# A nanobody against a DUF192 domain-containing protein

The starting design is a 125-residue nanobody with no reliably predicted way of sitting on its target, a DUF192 domain-containing protein from Halobacteria. All structures and outcomes here are computed, not measured.

Target sequence: MKLQHKSKEGEKISLATDVEIANTFLKKAIGLMGKKDLPEGYALMFRFNKTKPRTIHMIGVRTALDVLWVEDGTVNAVKTLPPWTGIGREAADMVIELPPQTATAVMPGDQITVEE

Starting nanobody: DVQLVESGGGLVQPGGSLRLSCAASGRSFSDYNFGWFRQAPGKEREFVVAILSSGNSADAVSLEGRFTISRDNAKNTVYLQINSLRPEDTAVYYCASTFDSGFGLLLEPEIFEYWGQGTLVTVSS

Computed backbone of the complex, before any changes:
Amino acid sequence: MKLQHKSKEGEKISLATDVEIANTFLKKAIGLMGKKDLPEGYALMFRFNKTKPRTIHMIGVRTALDVLWVEDGTVNAVKTLPPWTGIGREAADMVIELPPQTATAVMPGDQITVEE
Amino acid sequence: DVQLVESGGGLVQPGGSLRLSCAASGRSFSDYNFGWFRQAPGKEREFVVAILSSGNSADAVSLEGRFTISRDNAKNTVYLQINSLRPEDTAVYYCASTFDSGFGLLLEPEIFEYWGQGTLVTVSS
Repeated sequence: MKLQHKSKEGEKISLATDVEIANTFLKKAIGLMGKKDLPEGYALMFRFNKTKPRTIHMIGVRTALDVLWVEDGTVNAVKTLPPWTGIGREAADMVIELPPQTATAVMPGDQITVEE
Repeated sequence: DVQLVESGGGLVQPGGSLRLSCAASGRSFSDYNFGWFRQAPGKEREFVVAILSSGNSADAVSLEGRFTISRDNAKNTVYLQINSLRPEDTAVYYCASTFDSGFGLLLEPEIFEYWGQGTLVTVSS
């Protein structure tokens, strides 16, 4: 499963080659990588059935993360959250956690797609 | 499997305090994050406070620090201390748990795997 970003100019960039969907209990159990940094090319995706404010808290996380808040495939916000103290809250039906500096080209209004 | 049983709910006066308990059954208690959620009549279940397997905790900013979570790994029990109770704190309070992934904690009910039955807290004016 791959995560793709498309800019407003139409340029496609691969953000991750190994996407884990975190809102299934089986996927959470397989993704016991939380004691270490996210591997290169990895993404953790949270999907929801409706848009509402979604809060991410970085307590207990030892590295920064890039975070995307996505609504209907469109990026509402992108933030780099610092370790331990980072907090972010934006409207989304999908939230994506990435290694730091992975989403630097992503802008609000850009499109996010997931490819098999 | 993990089973969670809340207790300690009841009727309290505004300005009072209450301590809720969440007894967990299961072996990997120390590897789990726990959270307290609440649901007032006619509202969606909302995040109150969470405690990580490390013992670090985070609360909802809107609750102004009145809610403190703690855990006792020897007793497999999580506590919620509620201070300066207000009528708007009236709700069913739920304990929930999920495995500690070490990633950013999403403060949403959908990420929590196990849930208790809830305990009612009523704050009367």

Residues are numbered sequentially along each chain, not by an antibody scheme. Every swap is in the binder, and each variant is built on the running best and compared with it.

## G102K

G102 lies in CDR3 and, without a settled pose, has no assignable partners. Lysine brings a predicted gain and is carried forward. K102 only grazes target K35, G60 and V61, which hardly explains the improvement.

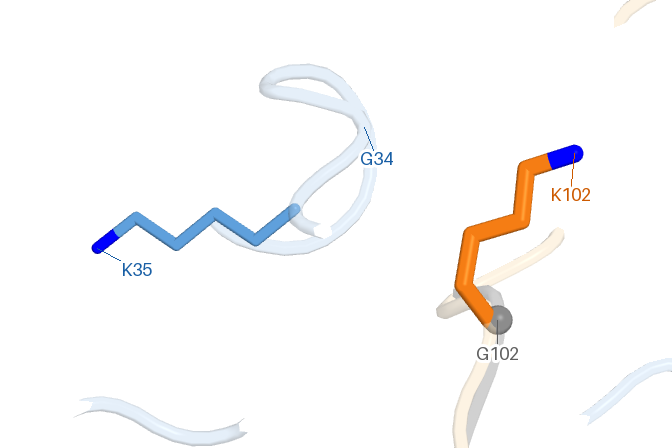
G102K beside target G34 and K35, with the old side chain gray, the new one orange and target residues blue. These views use one predicted model apiece and draw its polar contacts as dashes; a bond that most other predictions lack is treated as absent in the text.

## F103V and L105P

These CDR3 swaps replace F103, which rests on target L38 and L44, and L105, whose backbone hydrogen-bonds to that of target H57. The variant is predicted to bind more weakly and is set aside. No dependable pose remains. Proline lacks a backbone NH and valine has less reach than phenylalanine, so either could be responsible.

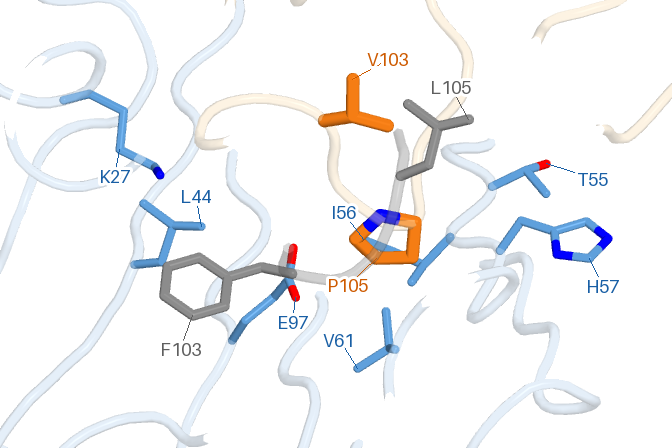
F103V and L105P, overlaid on the earlier pose, near target L44, H57 and E97.

## L105N and L107F

Asparagine replaces L105, the backbone partner of target H57, while phenylalanine replaces L107, which touches target T55 and pairs with its backbone. The predicted loss is large, and both leucines stay. The binder can no longer be placed with confidence. Added polarity or added bulk may disturb the pairing of CDR3 with this target strand.

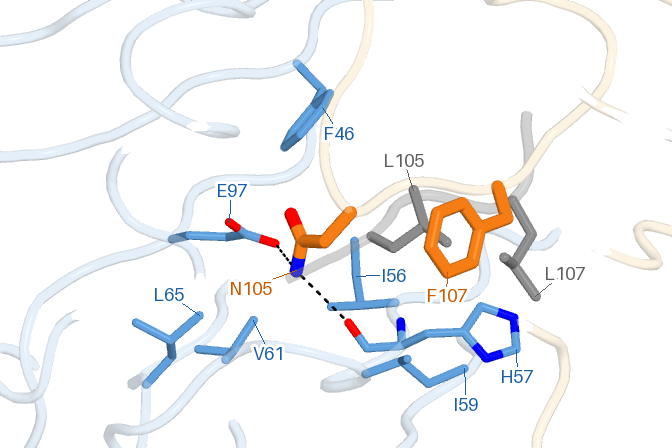
L105N and L107F with target F46, I56, H57 and I59.

## L52F and F103M

L52 in CDR2 leans on target I59, and F103 in CDR3 on target L38 and L44. With phenylalanine at 52 and methionine at 103, the variant is predicted to bind more tightly and becomes the running best.

F52 covers target H57 as well as I59, while M103 keeps both leucine contacts and reaches target L65 and E97. Binder L107 leaves target T55, and binder E110 loses its salt bridge to target R54. A broad ring and a flexible thioether may each fit their patches better, but this variant cannot divide the credit.

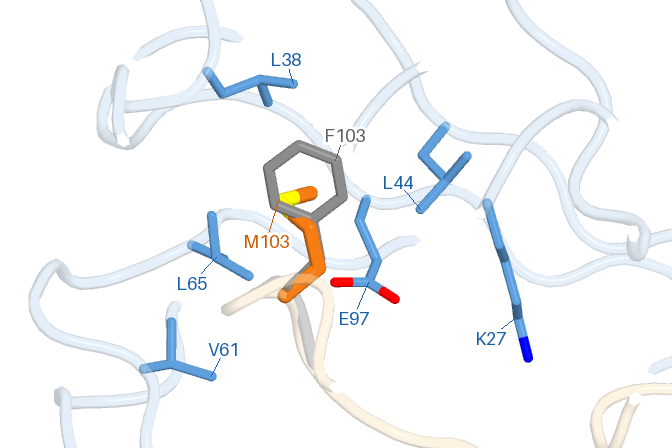
F103M among target L38, L44, L65 and E97.

## E113D

This swap shortens an acidic CDR3 residue that lies against target T24. Predicted binding is essentially unchanged, and glutamate is retained. D113 forms a salt bridge with target K28, perhaps worth no more than the contact it replaces.

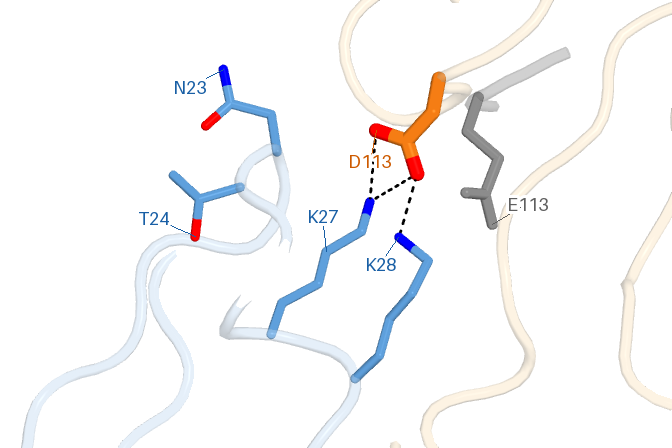
E113D near target T24 and K28.

## L107S

L107, now resting on target H57, is exchanged for a small, polar serine. A large predicted loss follows, so leucine remains. The variant has no trustworthy pose, which suggests that the leucine side chain helps hold CDR3 against the target strand.

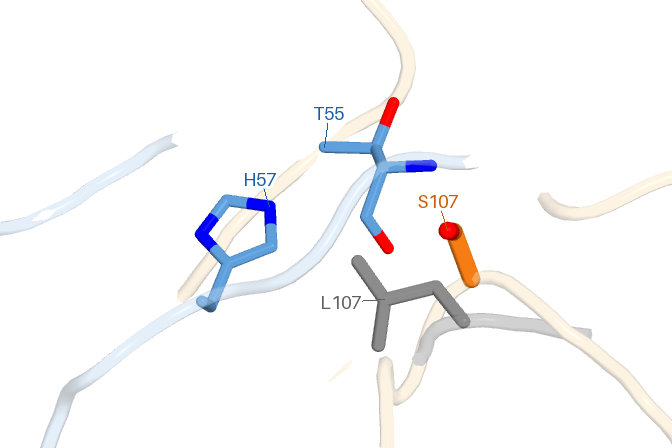
L107S, overlaid on the earlier pose, beside target T55 and H57.

## L106I

L106 in CDR3 sits on a hydrophobic patch formed by target strand residues F46, F48, I56 and V95. Its isomer isoleucine gives a predicted gain and is kept. The partners are identical, so contacts alone do not explain it. Branching nearer the backbone may fit the patch better or favor an extended chain.

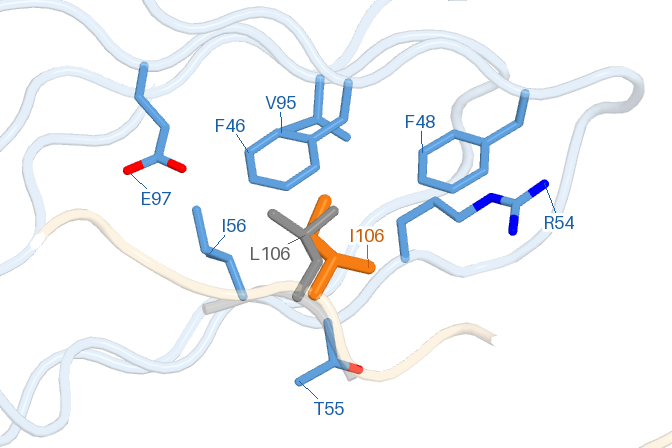
L106I against target F46, F48, I56 and V95.

## E110V and I111L

In CDR3, E110 touches target F48 and hydrogen-bonds through its backbone to target N23, while I111 meets target F46 and F48. With valine and leucine in their places, the variant is predicted to bind much more weakly and is dropped. The aromatic contacts persist, but the bond to N23 disappears. That bond, the missing charge or the altered branching could each matter.

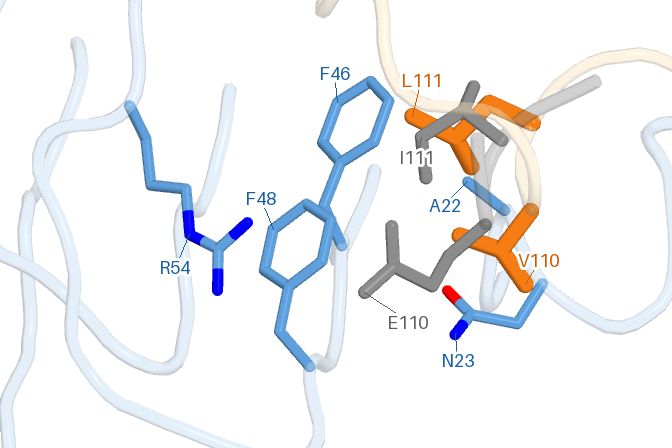
E110V and I111L near target N23, F46 and F48.

## F52E

Glutamate replaces the CDR2 ring that spans target H57 and I59. The result is a large predicted loss, and F52 stays. E52 touches target I59 and G60 but not H57, and binder E110 regains its salt bridge with target R54. That bridge apparently cannot offset trading a nonpolar face for a charge beside isoleucine.

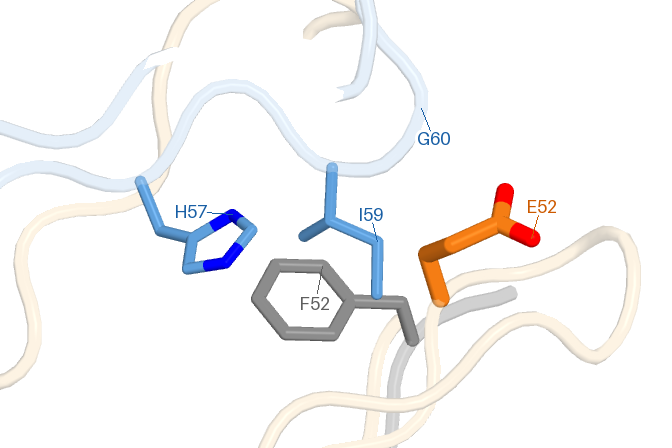
F52E with target H57, I59 and G60.

## F52Y

Tyrosine adds just a hydroxyl to the same ring over target H57 and I59. This variant is predicted to bind far more weakly and is not kept. Y52 holds I59 but loses H57, possibly because the ring must shift to accommodate the hydroxyl.

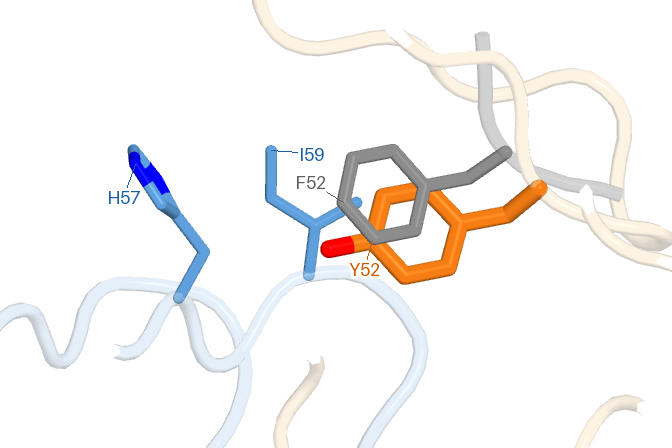
F52Y beside target H57 and I59.

## S57T and S101T

Both serines gain a methyl group. Binder S57 in CDR2 only brushes target I59, and S101 in CDR3 lightly meets target I30, M33 and L44. Together the swaps yield a predicted gain, and both join the running best.

T57 remains marginal, whereas T101 presses on target A29 and I30 and forms backbone hydrogen bonds with the backbone of target L32 and M33. Binder Y32 gains a hydrogen bond to target K28, while binder K102 and M103 settle against target L32 and G31, respectively. The contacts suggest that T101 seats CDR3 along this target loop, though neither swap is tested alone.

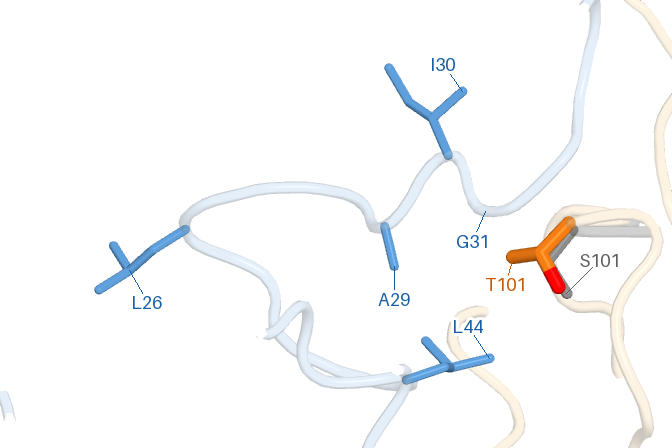
S101T beside target A29, I30, G31 and L44.

## D31G and G104S

Glycine replaces D31 of CDR1, which rests on target M33, and serine replaces G104 of CDR3, whose backbone hydrogen-bonds to target E97. The pair causes a large predicted loss and is discarded. No clear pose emerges. Position 104 may lack room for a side chain, although removing the CDR1 side chain could also contribute.

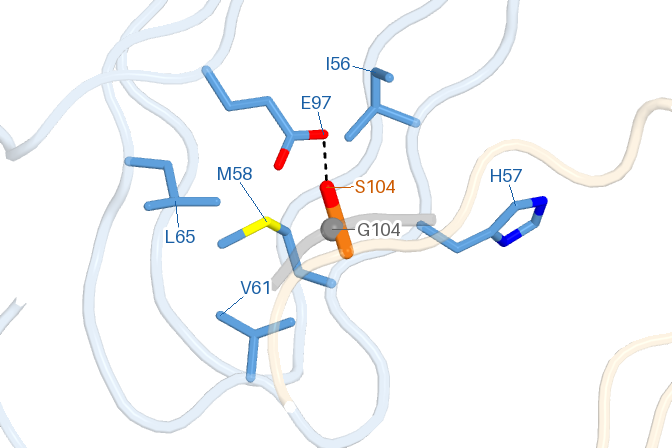
G104S among target I56, H57, M58 and E97.

## K102Y and E113Y

Tyrosines replace K102, now lying on target L32 and M33, and E113, which skims target N23 and K28. Binding is predicted to be much weaker, leaving the running best unchanged.

Y113 finds target F25, but Y102 makes only glancing contact with target M33, K35, K36 and V61. Binder Y32 and F99 lose their hold on target K28, and binder T101 leaves target A29. New contacts with target R54, T55 and H57 seem insufficient to repay this loosening along the loop.

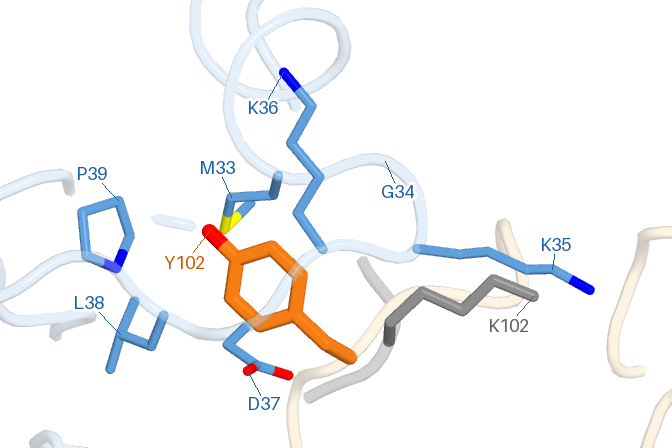
K102Y near target M33, K35 and K36.

## F52I and L105F

At this stage F52 rests on target I59, and L105 still pairs with the backbone of target H57. Isoleucine at 52 with phenylalanine at 105 produces a predicted loss, and neither is adopted. Both interactions survive, and binder A58 and E108 gain contacts with target H57 and R54, respectively. The contacts leave the loss unexplained.

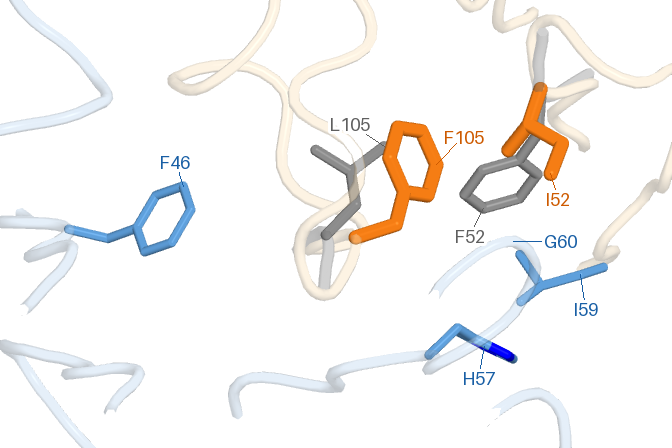
F52I and L105F with target F46, H57 and I59.

## T57N and K102R

Binder T57, at the fringe of target I59, becomes asparagine, and K102, against target L32 and M33, becomes arginine. The variant is predicted to bind more weakly and is set aside.

N57 stays peripheral, while R102 approaches the like charge of target R62. Binder F52 recovers target H57, but binder T101 loses target I30 and its backbone bond to target L32, and binder M103 leaves target G31. Repulsion may pull CDR3 off the loop, although a role for N57 cannot be excluded.

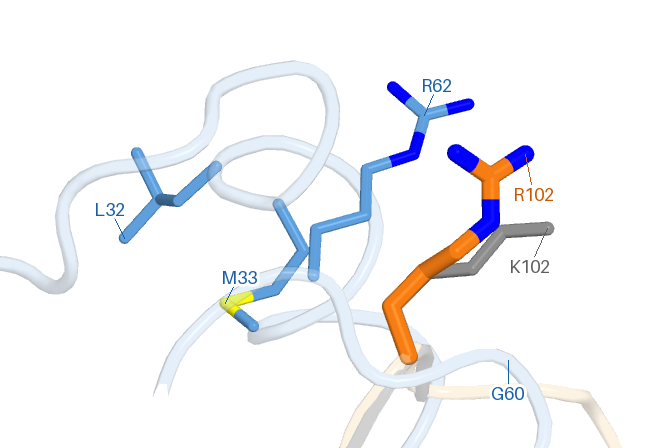
K102R near target L32, M33 and R62.

## F52L

This swap returns F52, in contact with target I59, to the original leucine. The predicted loss is large, so phenylalanine is retained. L52 still touches I59, yet binder Y32, F99 and T101 lose contacts with target K28, M33 and A29, respectively. The single swap shows that F52 matters in this background, perhaps by steadying the orientation of the whole binder.

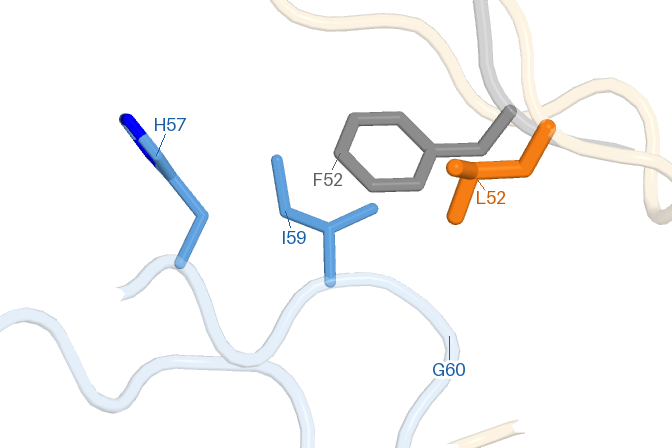
F52L with target H57, I59 and G60.

## The final design

The overall best is the variant that introduces S57T and S101T, and it also carries G102K, L52F, F103M and L106I. It has a confidently modelled interface and is predicted to bind far more tightly than the start.

Final sequence: DVQLVESGGGLVQPGGSLRLSCAASGRSFSDYNFGWFRQAPGKEREFVVAIFSSGNTADAVSLEGRFTISRDNAKNTVYLQINSLRPEDTAVYYCASTFDTKMGLILEPEIFEYWGQGTLVTVSS

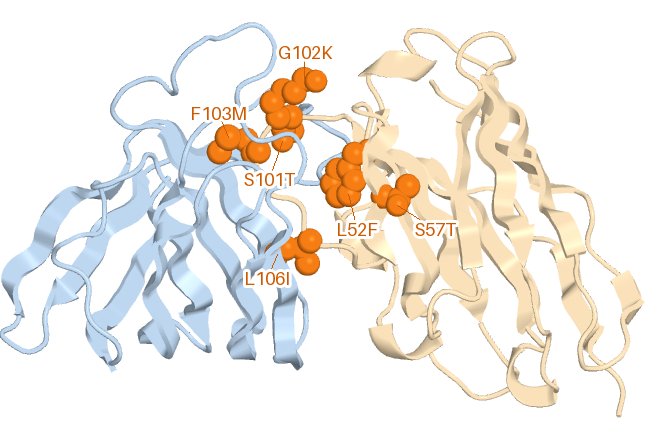
The final complex, with the target pale blue, the binder pale orange and side chains that differ from the start as orange spheres.

## What this target wants from a binder

The predictions favor an interface carried by CDR3, with nonpolar side chains on the target's strands. Methionine at 103 reaches target L44 and L65, isoleucines at 106 and 111 cover target F46 and F48, and leucine at 107 rests on target H57. Backbone hydrogen bonds from binder G104, L105 and E110 secure this stretch, while threonine at 101 and lysine at 102 follow the target loop from A29 to M33.

Outside CDR3, the clearest predicted preference is for phenylalanine at 52, beside target I59. Binder E108 also forms salt bridges with target K52 and R54, as does framework E44 with target K50, though no swap tests either.

The predictions disfavor glutamate, tyrosine or leucine at 52 and serine at 107. Less certainly, because the evidence comes from paired swaps, they also argue against arginine or tyrosine at 102, serine at 104, and the replacements tried for L105, E110 and I111.